Interviewer: How does a small helical binder grip a surface that mixes exposed hydrophobic side chains with charged ones and an open loop? The target is FucR, a DNA-binding transcriptional activator from Clostridium, and the binder has 88 residues.

Target sequence: MKIDRLLGILNILVNADRITIKELSERFEVSKRTIFRDLDTLNKSGIPIATYSGIGGGVSVVKGYKCKKIFFLRMI

Starting binder: MSEREKEKEEVKKLLEKLGYKNAEELAEAFVSFADDLDDFKEMLEDSKSPTTYRVMRDSFVENLLKKVPSISEKEAKEIFEDVAKELQ

Designer: It has to cover the greasy parts while giving nearby polar groups partners or access to water. All structures and binding effects here are computed predictions, not laboratory measurements. Each mutant is compared with the parent sequence, meaning the best design so far.

Interviewer: Take M43->Q with T52->S. In the binder's third helix, M43 rests against target K32, R33 and F36. In its fourth, T52 contacts target L39 and hydrogen-bonds to D40.

Designer: The mutant ranks far lower, with no reliable placement on the target. Both changes reduce hydrophobic surface, which may be the cause, but their effects can't be separated.

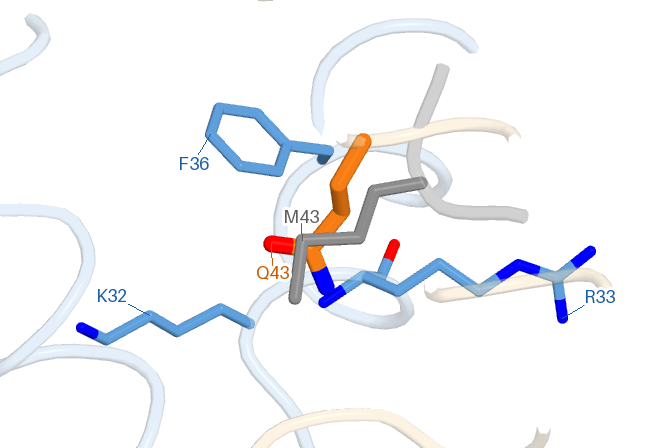
Binder M43->Q beside target K32, R33 and F36, with the old side chain gray, the new one orange and target residues blue. Throughout, dashed lines are the polar contacts of just the one model drawn; the text counts only contacts that most of the models share.

Interviewer: What about K66->E? That fourth-helix lysine lies against I55 in the target's loop.

Designer: It ranks lower. Glutamate keeps no consistent contact with the target. Lysine's long hydrocarbon stem probably covers the isoleucine better, though the charge reversal could also matter.

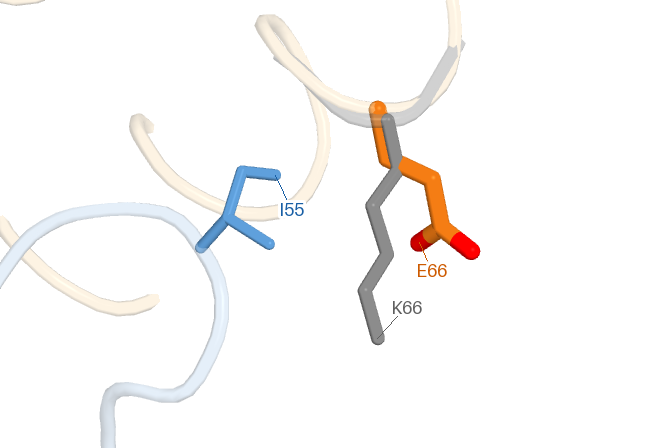
Binder K66->E near target I55.

Interviewer: Now S32->M with E73->K. Binder S32, in the second helix, grazes target K32, while E73, in the fifth, hydrogen-bonds to target S53.

Designer: This pair ranks far lower, and the predicted complex is uncertain. Lysine can't accept a hydrogen bond as glutamate does, and methionine adds bulk at the edge. Either could be responsible.

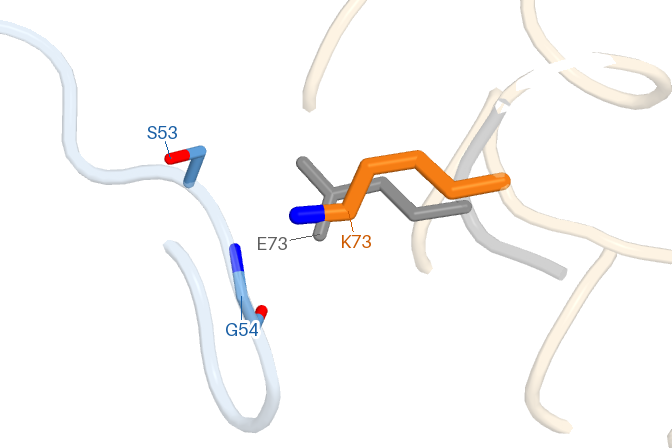
Binder E73->K near target S53 and G54.

Interviewer: And T52->I, replacing the threonine that touches target L39 and bonds to D40?

Designer: That ranks far higher and becomes the parent sequence. Isoleucine loses the hydrogen bond, but stays against L39 and D40 and reaches target F36. Binder D58 also gains packing against target T51. Isoleucine keeps threonine's branch near the backbone, and covering the hydrophobic patch seems worth more than the polar bond.

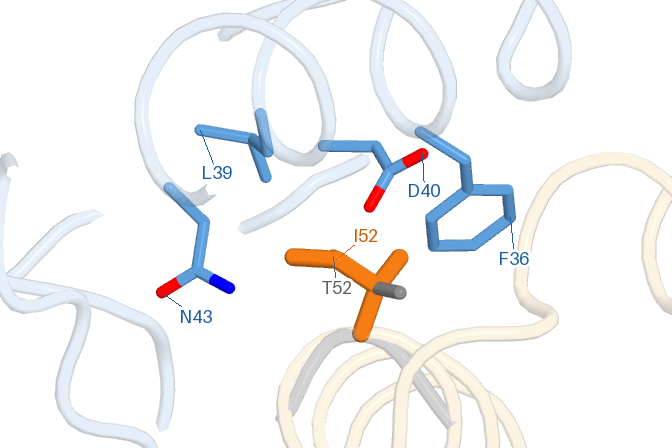
Binder T52->I among target F36, L39, D40 and N43.

Interviewer: Suppose M43->Q is paired with K66->F. The old residues touch target K32, R33 and F36, and target I55, respectively.

Designer: The mutant ranks far lower and has no dependable docking position. Both mutants carrying Q43 fare badly, which casts suspicion on a polar amide beside F36, but neither isolates it.

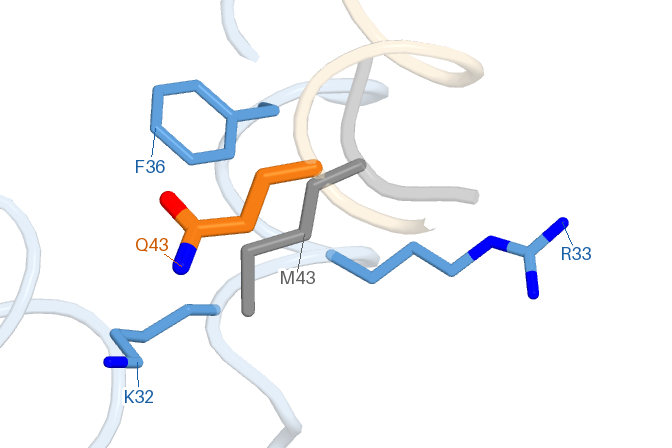
Binder M43->Q beside target K32, R33 and F36.

Interviewer: How does T51->Y fare? This fourth-helix threonine sits against target N43 and I49.

Designer: Far lower in rank. Tyrosine keeps both contacts and hydrogen-bonds to the backbone of I49, yet the interface rearranges. Some contacts appear elsewhere, while binder F33, D46 and V55 lose packing against target K32, R37 and I21, respectively. The large ring may shift the whole binder.

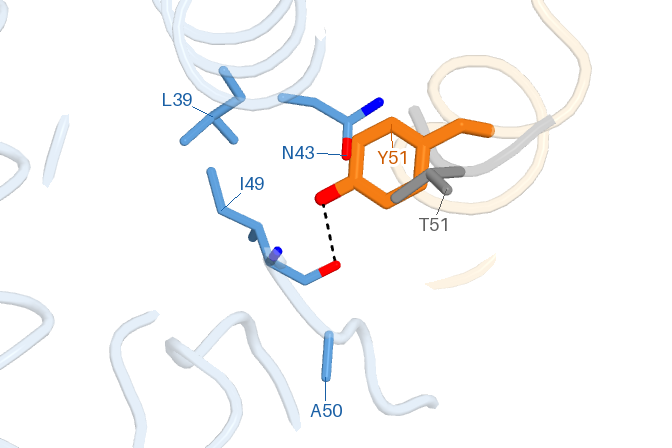
Binder T51->Y near target L39, N43, I49 and A50.

Interviewer: Consider I52->L, where isoleucine contacts target F36, L39 and D40.

Designer: Leucine ranks far lower, leaving the binder's position unresolved. The two are isomers, so hydrophobicity alone can't explain it. Leucine branches one carbon farther out, and that shape presumably fits this patch poorly.

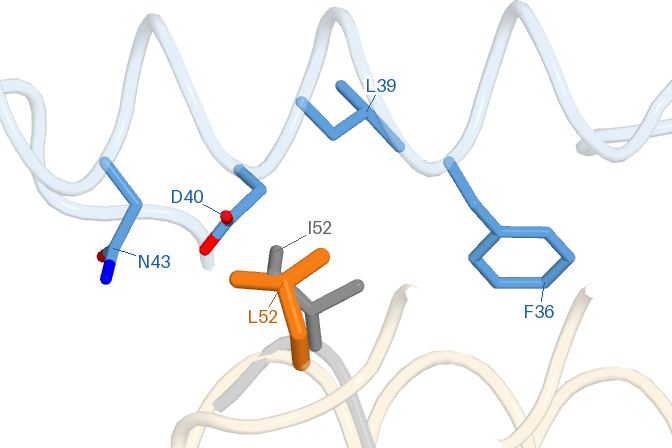
Binder I52->L among target F36, L39, D40 and N43.

Interviewer: Then V55->I with L65->R, both in the fourth helix? Binder V55 nestles among target I21, F36, T51 and V59, and L65 meets target I55.

Designer: Together they rank far lower, without a trustworthy model of the complex. An extra carbon might crowd the valine's pocket, or arginine might be a poor partner for the target's isoleucine. This mutant can't distinguish the two.

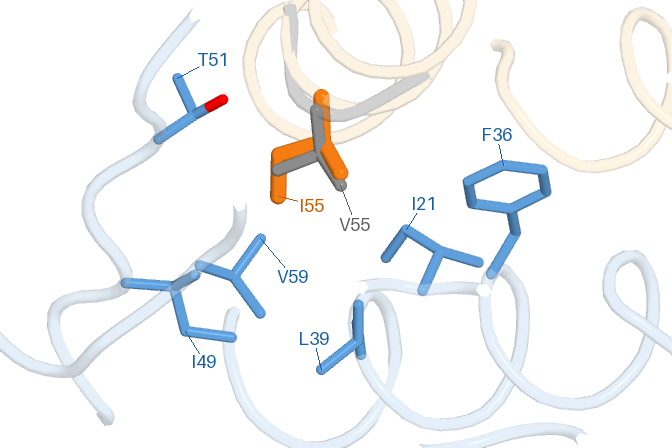
Binder V55->I among target I21, F36, L39, I49, T51 and V59.

Interviewer: What happens with T51->A, at the binder position touching target N43 and I49?

Designer: It ranks far lower. Alanine only brushes those residues. Binder S49 gains hydrogen bonds, but I52 and V55 both lose contact with target F36. With tyrosine also faring badly, threonine's intermediate size may be what seats the helix.

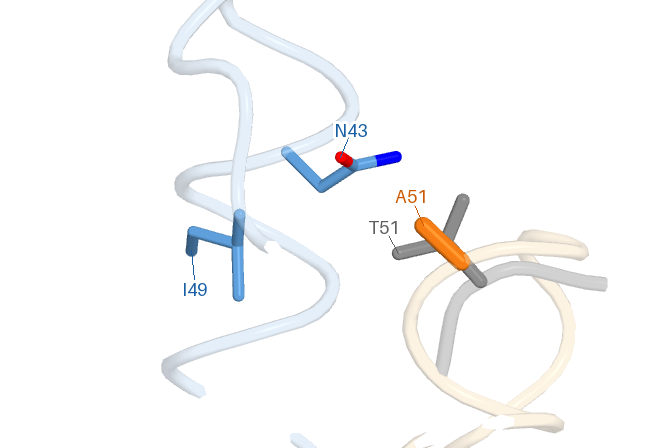
Binder T51->A beside target N43 and I49.

Interviewer: Take E42->Y with D46->K in the third helix. E42 forms a salt bridge with target R33, and D46 with both R33 and R37.

Designer: The result ranks far lower. Tyrosine still touches R33 and lysine R37, but those salt bridges vanish, and binder I52 loses target F36. Removing both acids while placing a positive charge beside arginines is plausibly costly, though neither change can be blamed alone.

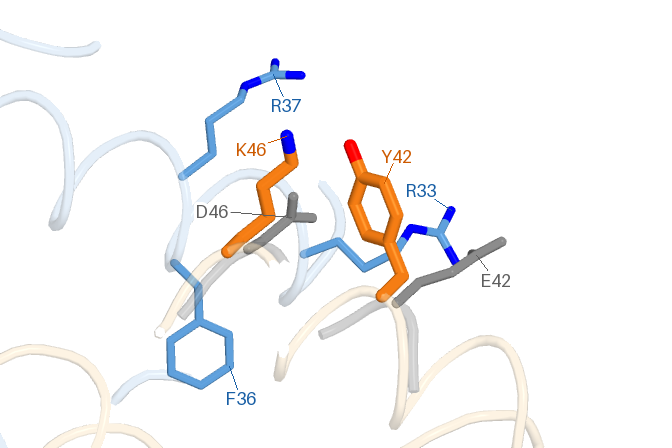
Binder D46->K and E42->Y near target R33, F36 and R37.

Interviewer: And D58->V with E73->Q? Binder D58, in the fourth helix, hydrogen-bonds to target T51 and contacts Y52 and S53. E73 bonds to target S53.

Designer: The ranking is about level, so the parent sequence stays. Both hydrogen bonds go, but valine lies against target T51, Y52 and G58, and glutamine still touches S53. Contacts elsewhere are both gained and lost. Those two bonds appear dispensable when packing remains.

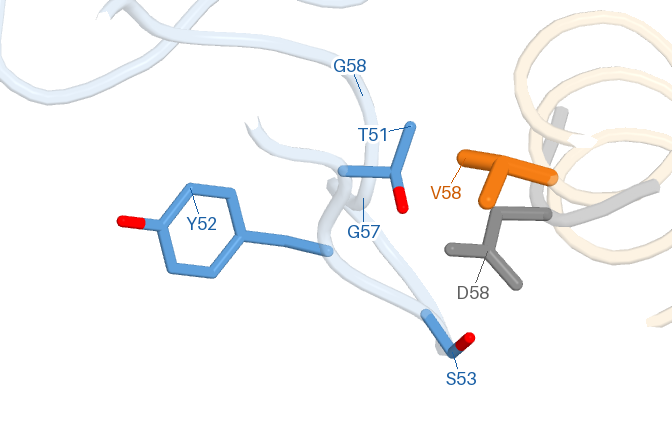
Binder D58->V near target T51, Y52, S53, G57 and G58.

Interviewer: What about E62->D? This fourth-helix glutamate only skims target T20, G54 and I55.

Designer: It ranks lower, even though aspartate contacts target G56 and hydrogen-bonds to its backbone. Binder V55 loses contact with target T51. Holding a charge close to the loop might carry a cost, but the contacts don't clearly explain the drop.

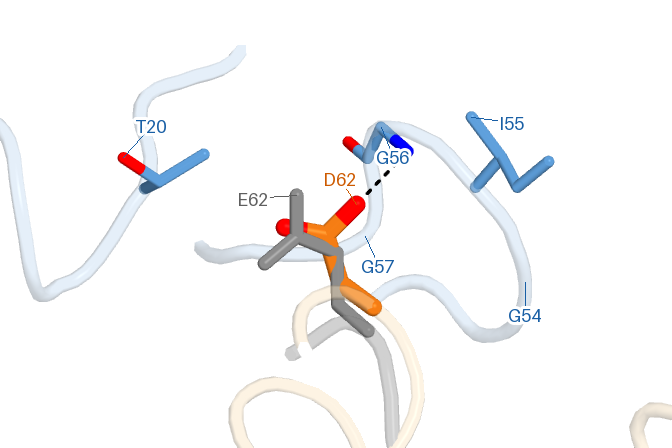
Binder E62->D near target T20, G54, I55, G56 and G57.

Interviewer: Now M43->R alone, replacing the methionine against target K32, R33 and F36.

Designer: Arginine ranks far lower, and no convincing docked structure emerges. It brings positive charge toward a lysine and an arginine, and a polar tip toward an aromatic ring. A neutral, hydrophobic side chain probably suits this spot, which also fits the glutamine mutants.

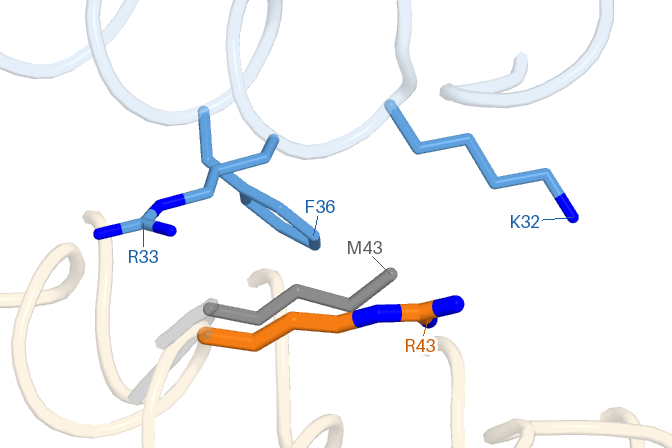
Binder M43->R beside target K32, R33 and F36.

Interviewer: How about I52->T with E73->D? Binder I52 covers target F36, L39 and D40, and E73 touches and bonds to S53.

Designer: That combination ranks far lower. Threonine recovers the hydrogen bond to D40 but gives up F36 and L39, while aspartate keeps the bond to S53. Since T52->I alone helps so much, reversing it is the likely cause, though aspartate may contribute.

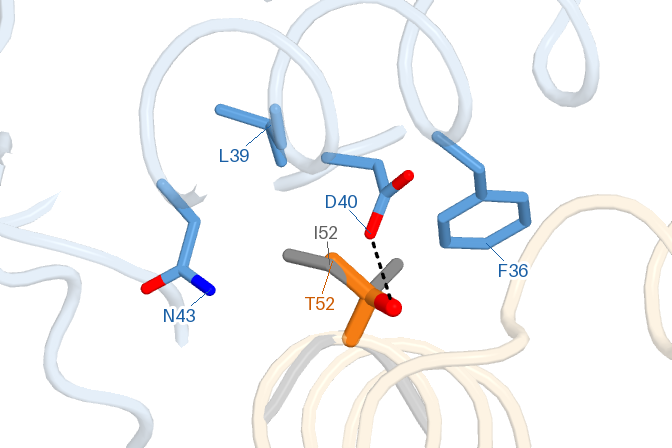
Binder I52->T among target F36, L39, D40 and N43.

Interviewer: Consider D46->A with E62->S. Binder D46 has salt bridges to target R33 and R37, and E62 lightly touches target T20, G54 and I55.

Designer: This mutant ranks higher and becomes the parent sequence. Alanine gives up the salt bridges but still contacts R37, and binder E42 still pairs with R33. Serine hydrogen-bonds to the backbone of target G54. A small, uncharged group may suit that loop better than either acid, but the credit belongs to the pair of changes.

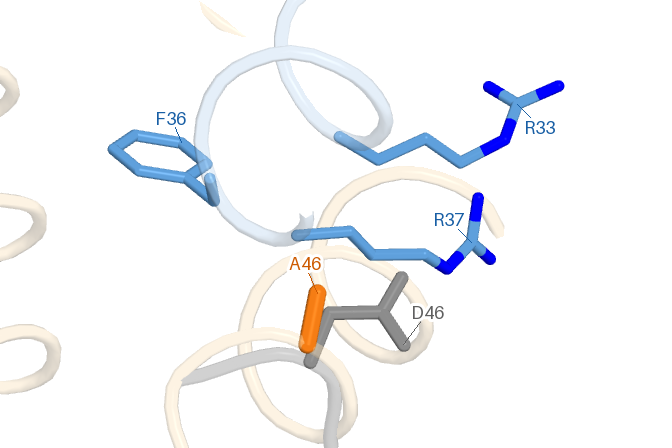
Binder D46->A near target R33, F36 and R37.

Interviewer: And K48->S? That binder loop residue makes no lasting contact with the target.

Designer: It ranks about the same, and the parent sequence is kept. Serine makes no lasting contact either, so the position probably contributes little to the interface.

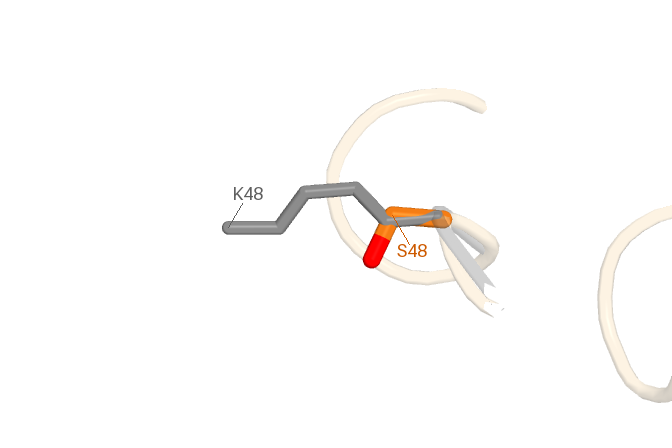
Binder K48->S, with no target residue close enough to be drawn.

Interviewer: Which design comes out best overall?

Designer: The one carrying T52->I, D46->A and E62->S. It ranks far higher than the start, and its interface is predicted with confidence.

Final binder: MSEREKEKEEVKKLLEKLGYKNAEELAEAFVSFADDLDDFKEMLEASKSPTIYRVMRDSFVSNLLKKVPSISEKEAKEIFEDVAKELQ

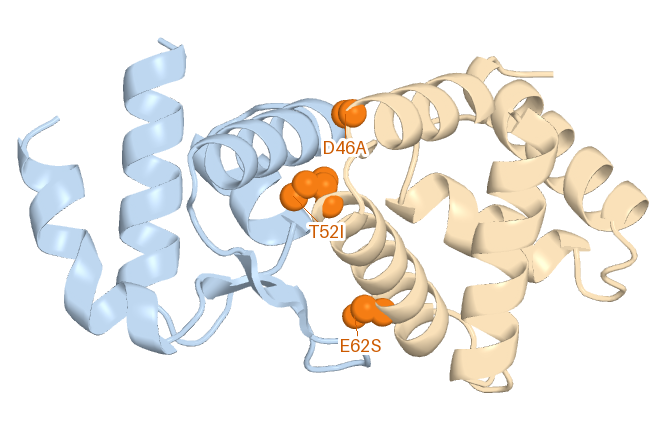
The whole final complex, with the target pale blue, the binder pale orange and side chains that differ from the start as orange spheres.

Interviewer: So what does this target want from a binder?

Designer: The predictions favor a closely fitted hydrophobic surface around target F36, supplied by binder F33, M43, I52, V55 and M56. The clearest preferences are isoleucine at binder position 52, methionine at 43 and a mid-sized threonine at 51. Along the target's loop, they favor keeping binder L65 and K66 against I55, and the best design has a small serine bonding to the backbone of G54. Binder D39 and E42 supply acids for target R33, while position 46 can do without one, at least alongside S62.

The predictions argue against positive charge facing target K32 and R33, leucine or threonine at binder position 52, tyrosine or alanine at 51, glutamate at 66 and aspartate at 62. An added hydrogen bond is no assurance of stronger predicted binding, especially when it comes with lost packing in the hydrophobic center.